# Reading a nanobody interface with an FeS cluster biogenesis protein

The target is an FeS cluster biogenesis domain-containing protein from Paenibacillus, possibly a single domain of it.

Target sequence: MKLSVDKHAAELYIREMGLAAGDALRIFVRLGGCGSVQPGLSLGIMKEVPRDPGIEQVVEGVRFYMEKDNLWYLDNRDLYVRYDGSEDDVYFDVQ

Starting nanobody: QVQLVESGGGLVQPGRSLRLSCAASGYTISNNRVAWYRQAPGKQRELVASISSRGKARYADSVKGRFTISRDNGKNTVYLQMNSLKPEDTAVYYCNVIFTSYWGQGTQVTVSS

The two are predicted to dock like this:
């Protein structure tokens, strides 16, 4: 179970969230949304300092992570943060 | 102090058009995704359209083909062109700078025969 963040996805977040090197982005489980791995749930992202990270990756100087208490959502699968250049948008992909 | 000011709302007949503006001051929105939301009385706020910092637009299914979101970074402003208005489009329309807490006060759009 790993976290893999596309470089272009990271660049989008840095630009649109005004991030600096050393900033951290929490990927978290939220209610609702489409494309859910678990019924009625999806993933969100926010700027937040890590408390007890389980999986993480630093890309373009920004720490992307998921807290240990949210890892159940992945069902022992890998999390990819991908960039869709045709939509100029990011999406989560659990494989 | 960051302000987002929506304007261009009003009372119109079905089938008519309105153009909403969301002007930002105190913050440069050229690097941000900006969205229009709407909220009708007794309903949850819903996403209507968004535009990425590079100008890629996305729309709710209920407005595709009728609404167009655009941006003019030189004026620090985002627009929503609303064509073929229906009574179901009646709501307060809000703009939001995505990934921030910056919201406008809203502008009323009423579509009534």
């Amino acid at each position: 179970m790993k976290l893999s963040v596309d470089k272009h996805a990271a660049e989008l977040y840095i630009r649109e969230m005004g991030l600096a090197a050393g900033d951290a982005l929490r990927i978290f489980v939220r209610l609702g949304g489409c494309g859910s791995v678990q019924p009625g749930l999806s993933l969100g992202i926010m700027k937040e300092v890590p408390r007890d990270p389980g999986i993480e990756q630093v890309v373009e100087g920004v720490r992307f992570y998921m807290e240990k208490d949210n890892l159940w959502y992945l069902d022992n699968r890998d999390l990819y943060v991908r960039y869709d250049g045709s939509e100029d948008d990011v999406y989560f992909d659990v494989q | 102090q960051v302000q987002l000011v929506e304007s261009g709302g009003g009372l119109v007949q079905p089938g008519r058009s309105l153009r909403l503006s969301c002007a930002a001051s105190g913050y440069t929105i050229s690097n941000n995704r900006v969205a229009w939301y709407r909220q009708a009385p007794g309903k949850q706020r819903e996403l209507v359209a968004s535009i990425s910092s590079r100008g890629k637009a996305r729309y709710a299914d209920s407005v595709k083909g009728r609404f167009t979101i655009s941006r003019d970074n030189g004026k620090n402003t985002v627009y929503l062109q609303m064509n073929s208005l229906k009574p179901e489009d009646t709501a307060v329309y809000y703009c939001n700078v995505i990934f921030t807490s910056y919201w406008g006060q809203g502008t009323q759009v009423t579509v009534s025969s």

All structures and outcomes here are computed, and none has been checked by experiment. Residues are numbered sequentially along each chain, not by an antibody scheme.

The nanobody sits against a target helix carrying Y13, R15, E16 and M17, and an acidic stretch where loop residue E87 leads into strand residues D88 and D89. CDR1 and CDR2 reach both regions, while CDR3 meets the helix. Each candidate is compared with the baseline, the best design so far, initially the starting nanobody.

## The loops facing the helix and D88

The first candidate changes N to L at position 32 and R to P at position 33, both in CDR1. N32 hydrogen-bonds to the target's E16 backbone, while R33 forms salt bridges with target E16 and D89 and a hydrogen bond to the D88 backbone. Predicted affinity decreases. The model cannot place this candidate reliably, plausibly because neither new side chain can donate hydrogen bonds.

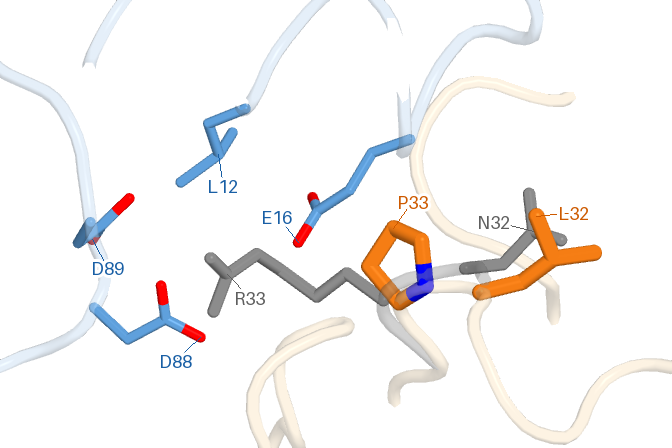
N to L at 32 and R to P at 33, overlaid on the baseline pose, with old side chains gray, new ones orange and target L12, E16, D88 and D89 blue. Throughout, dashed lines are the polar contacts of just the one model drawn; only those that persist from model to model count as bonds in the text.

Next comes R to A at position 54 in CDR2. R54 rests against target R15 and D88, bringing its positive charge near that of R15. The candidate scores below the baseline, and its placement is uncertain. Alanine removes a possible repulsion, but the arginine's reach and attraction to D88 may matter more.

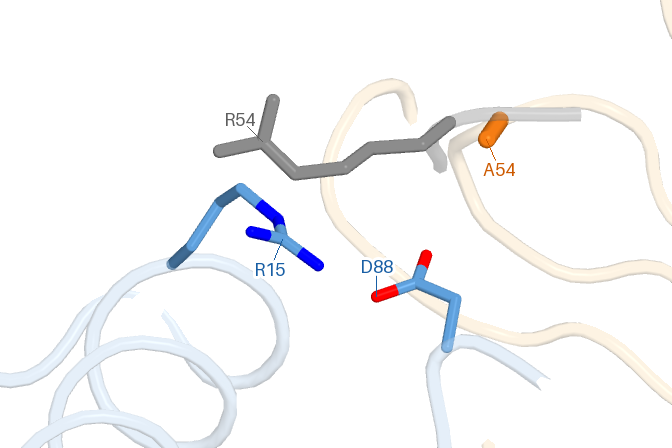
R to A at 54, with target R15 and D88.

Another candidate pairs N to D at position 32 with R to E at position 54, altering the residues that meet the target's E16 backbone and its R15 and D88. The pair is predicted to be damaging, and no dependable binding mode emerges. Glutamate could complement R15, but added negative charge probably suits this largely acidic surface poorly.

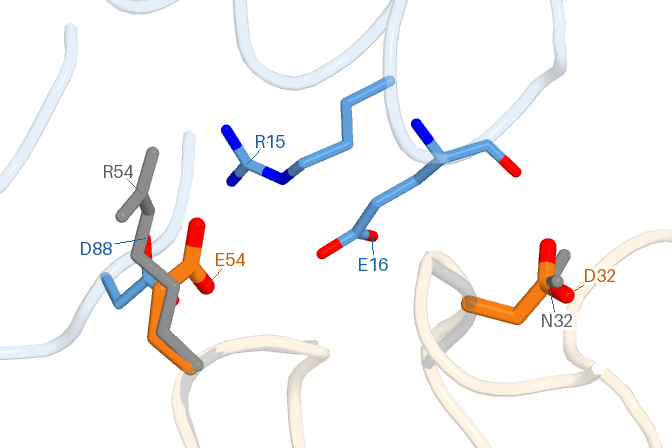
N to D at 32 and R to E at 54, overlaid on the baseline pose near target R15, E16 and D88.

N to G at position 31 in CDR1 comes with S to W at position 52 in CDR2. N31 leans on target R15, and S52 lies against target D88, hydrogen-bonding to it. Predicted affinity is lower, with no trustworthy docked structure. Tryptophan may crowd a site that fits serine, though glycine could also loosen CDR1.

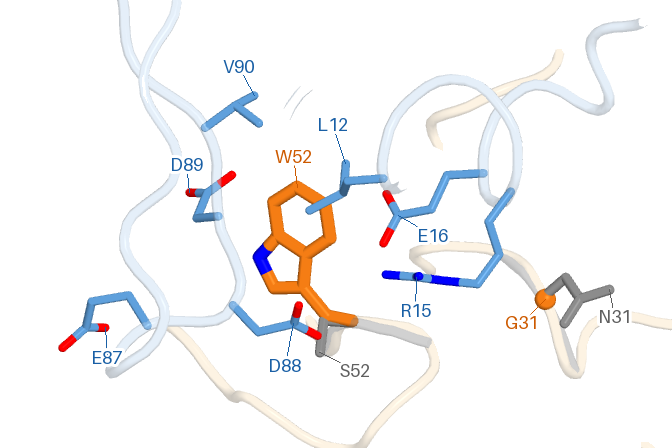
N to G at 31 and S to W at 52, overlaid on the baseline pose near target R15, E16, D88 and D89.

The next candidate makes N to S at position 31 and R to F at position 54. Both original residues touch target R15, and R54 also reaches D88. These substitutions are predicted to destabilize the complex, whose geometry is left unclear. Phenylalanine keeps bulk without charge, which may be insufficient beside D88, but its effect is not isolated.

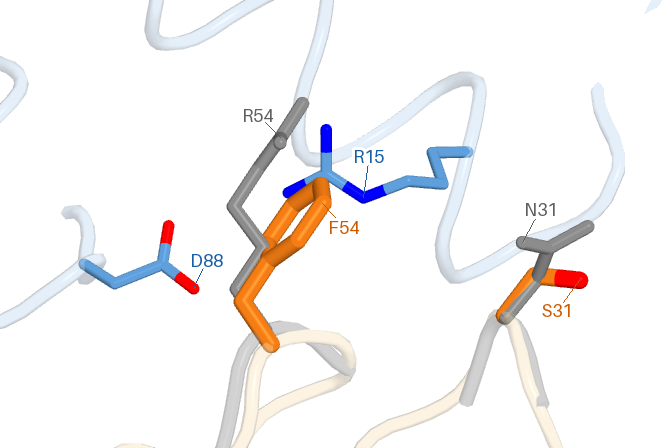
N to S at 31 and R to F at 54, overlaid on the baseline pose near target R15 and D88.

S to D at position 53 in CDR2 is then combined with R to E at position 54. S53 hydrogen-bonds to target R15 and E16, while R54 spans R15 and D88. Predicted affinity decreases, and the nanobody finds no convincing position. Adjacent carboxylates probably repel target E16 and D88.

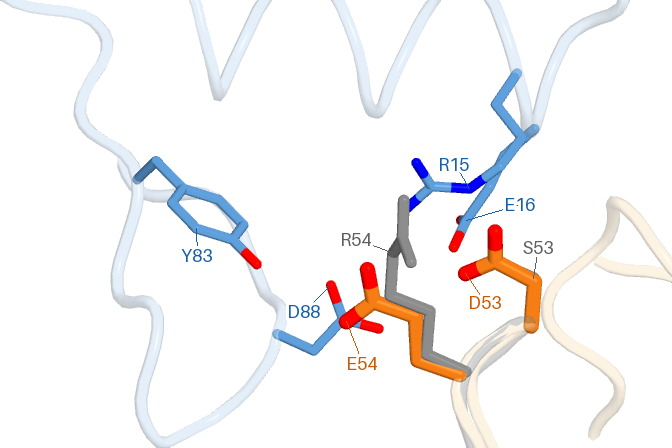
S to D at 53 and R to E at 54, overlaid on the baseline pose near target R15, E16 and D88.

R to V at position 54 accompanies F to L at position 99 in CDR3. R54 contacts target R15 and D88, and F99 nestles against target Y13, E16 and M17. This candidate scores below the baseline and cannot be docked with confidence. Leucine may cover the helix less fully, but losing R54 could be explanation enough.

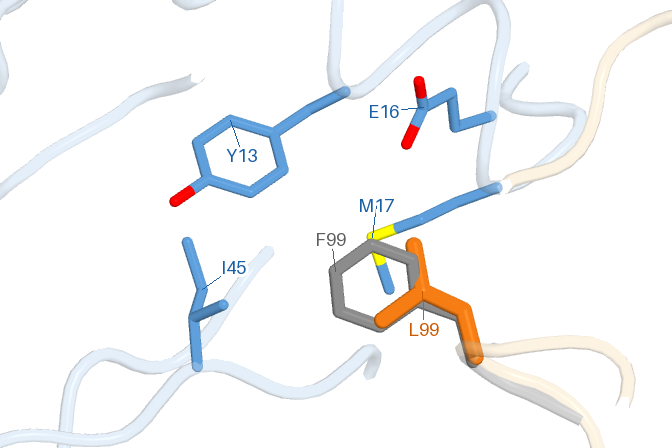
F to L at 99, overlaid on the baseline pose near target Y13, E16, M17 and I45.

## Position 33, between E16 and D89

R to N at position 33 is tried alone, replacing the residue that links target E16, D89 and the D88 backbone. The substitution is predicted to be damaging, and the binding mode is unresolved. Asparagine is likely too short to span these partners, and it has no charge for salt bridges.

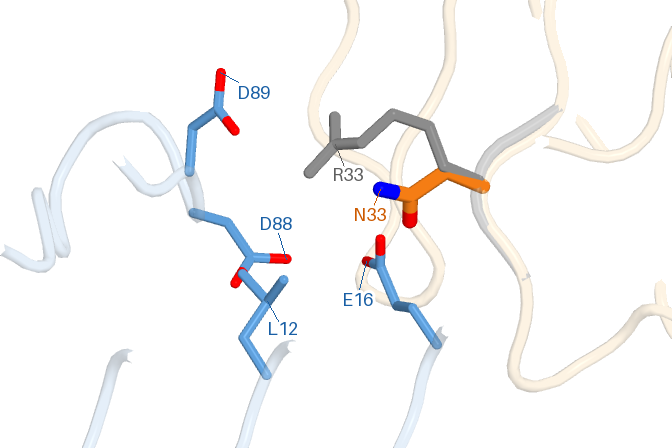
R to N at 33, overlaid on the baseline pose near target L12, E16, D88 and D89.

R to K at position 33 tests the same contacts with another positive side chain. Predicted affinity is lower, again without a reliable placement. Charge alone seems insufficient: arginine's broad guanidinium group can donate hydrogen bonds over a wider span than lysine's amine.

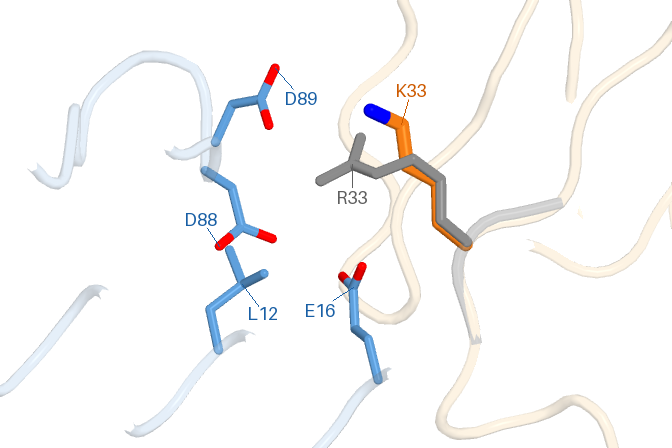
R to K at 33, overlaid on the baseline pose near target L12, E16, D88 and D89.

## The flanks of the interface

The following candidate combines N to K at position 32 with K to V at position 56 in CDR2. N32 bonds to the target's E16 backbone, and K56 lies against target E87 and D88 without a salt bridge. Predicted affinity increases, making this the new baseline. V56 keeps those contacts, K32 only grazes target R15 through G18, and N31 stops resting on R15. Compact valine may fill its site with less loss of flexibility, although neither substitution can be credited alone.

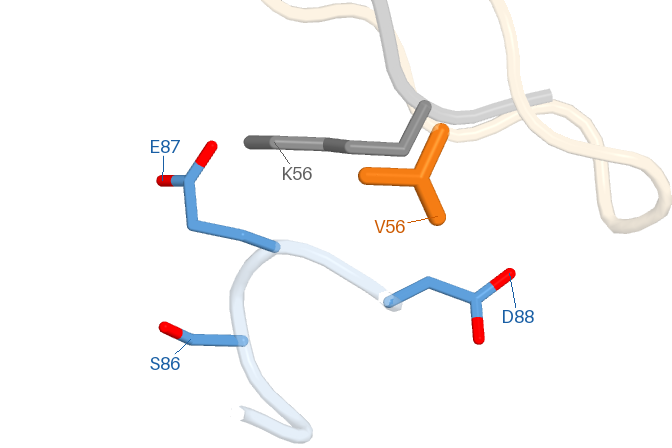
K to V at 56, with target S86, E87 and D88.

Then comes R to K at position 58 in CDR2. In the current baseline, R58 presses against target E87 and D89 and forms salt bridges with them. The substitution is predicted to be advantageous and is carried forward. K58 keeps the salt bridges but lies snugly against E87 only. A positive charge seems to suit this site, though the contacts do not explain the preference for lysine.

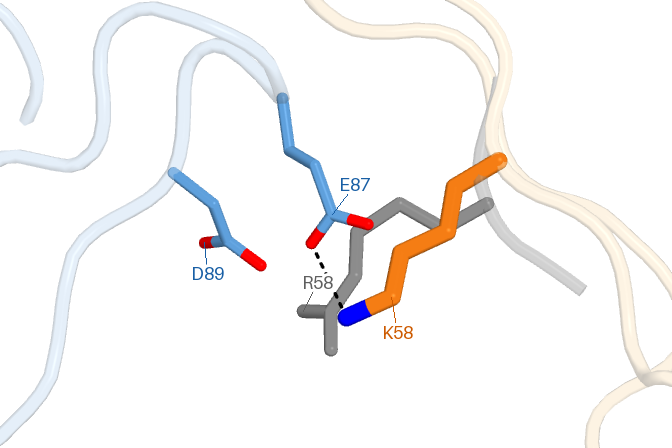
R to K at 58, with target E87 and D89.

N to E at position 31 is paired with K to R at position 32. N31 now just brushes target R15 and E16, while K32 has settled against E16. Predicted affinity is about the same, so the baseline stands. E31 remains peripheral, and R32 hydrogen-bonds to the target's R15 backbone, perhaps trading one modest contact for another.

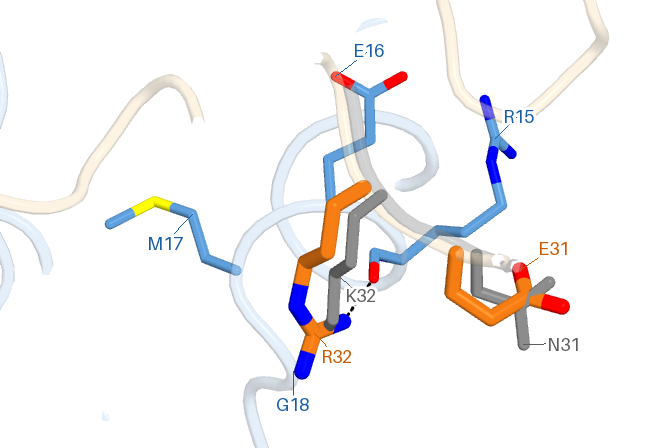
N to E at 31 and K to R at 32, with target R15, E16, M17 and G18.

N to E at position 31 is also tried alone, replacing the residue that skims target R15 and E16. It is predicted to be tolerated, with no gain, and is not kept. E31 touches them just as lightly, probably too little for its charge to matter.

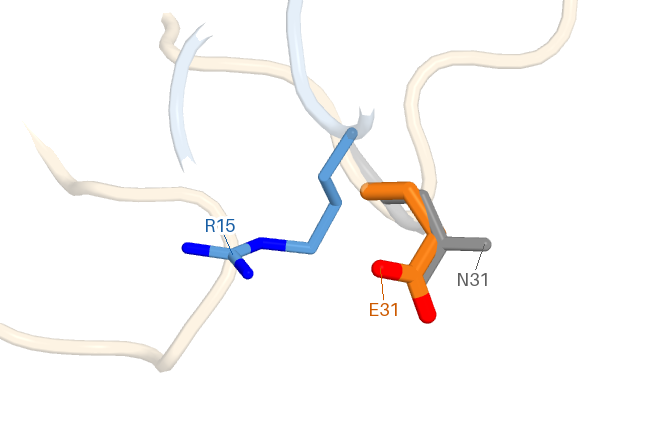
N to E at 31, with target R15.

K to R at position 32 returns with V to Y at position 56. K32 contacts target E16, and V56 contacts target E87 and D88. The candidate scores level with the baseline, which is retained. R32 bonds to the target's R15 backbone and Y56 adds contact with target S86, but S53 no longer lies against R15. These gains and losses may cancel.

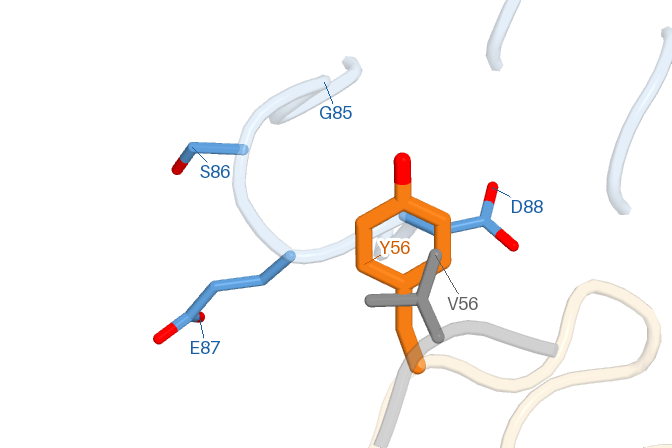
V to Y at 56, with target G85, S86, E87 and D88.

Next, K to S at position 32 joins I to V at position 98 in CDR3. K32 rests on target E16, while I98 has no persistent contact with the target. The pair is predicted to stabilize the complex and becomes the baseline. Neither new residue consistently touches the target, so the contacts do not explain the gain. Smaller side chains might let the loops settle better.

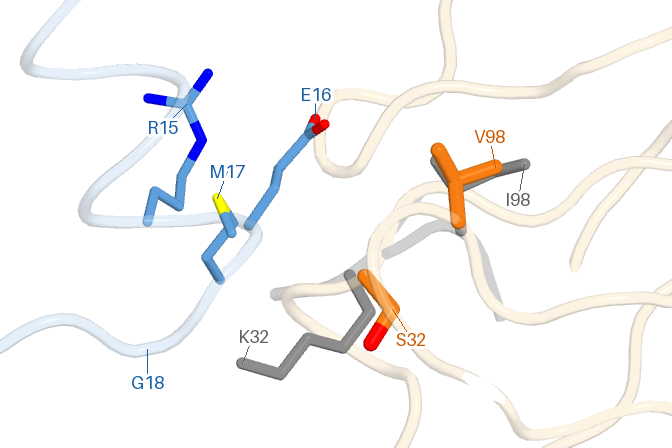
K to S at 32 and I to V at 98, with target R15, E16, M17 and G18.

R to L at position 54 is combined with K to S at position 58. R54 lies against target D88 near R15, and K58 forms salt bridges with target E87 and D89. Predicted affinity decreases sharply, and the pair is discarded. L54 contacts R15 instead of D88, and S58 hardly reaches E87. The nanobody's R33 also loses its close fit against target E16 and approaches the positive R15. Removing positive charge from the acidic stretch probably weakens the interface, though the substitutions' shares cannot be separated.

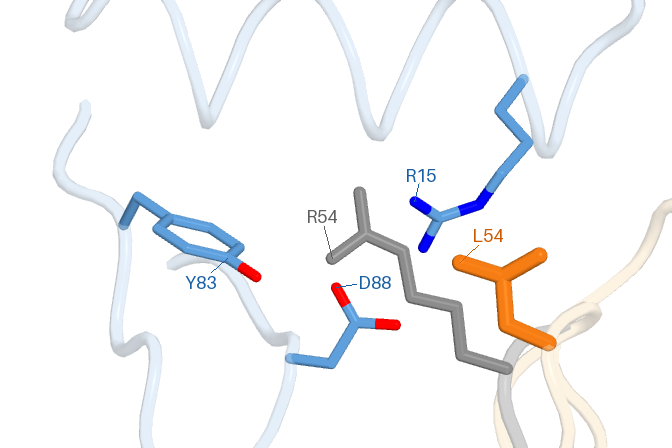
R to L at 54, with target R15, Y83 and D88.

The best design therefore carries S32, V56, K58 and V98. Its predicted affinity is far higher than the starting nanobody's, and its modelled interface is moderately confident.

Final nanobody: QVQLVESGGGLVQPGRSLRLSCAASGYTISNSRVAWYRQAPGKQRELVASISSRGVAKYADSVKGRFTISRDNGKNTVYLQMNSLKPEDTAVYYCNVVFTSYWGQGTQVTVSS

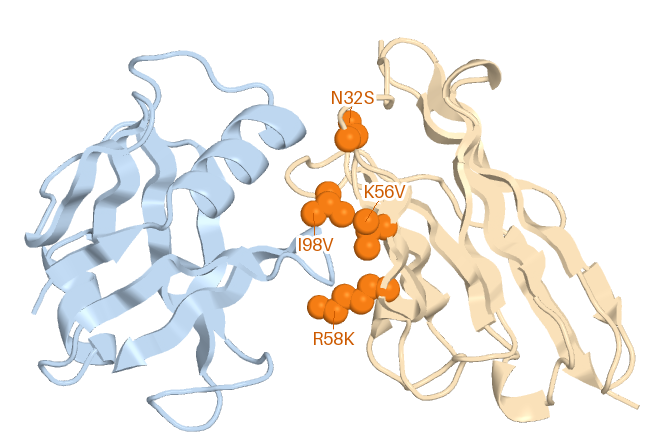
The final complex, with the target pale blue, the nanobody pale orange and side chains that differ from the start as orange spheres.

## What this target wants

The predictions favor a binder that links the target's helix to its acidic stretch. Arginine at binder position 33 spans target E16, D88 and D89, and even lysine does not replace it. Arginine is also favored at 54, against target D88, despite the nearby R15. At 58, lysine is preferred to arginine for pairing with target E87 and D89.

Binder S52 and S53 supply compact hydrogen bonding to target D88 and to R15 and E16, respectively, while F99 covers target Y13, E16 and M17. Their replacements were tested only in pairs, so the case for small polar residues and an aromatic ring is less direct.

The edges appear more permissive: binder position 31 tolerates glutamate, 56 needs no charge, and the favored combination has serine at 32 and valine at 98. The predictions argue against replacing R33 or R54 and, more tentatively, against bulk at 52, acidic residues at 53 and 54, or losing the charge at 58.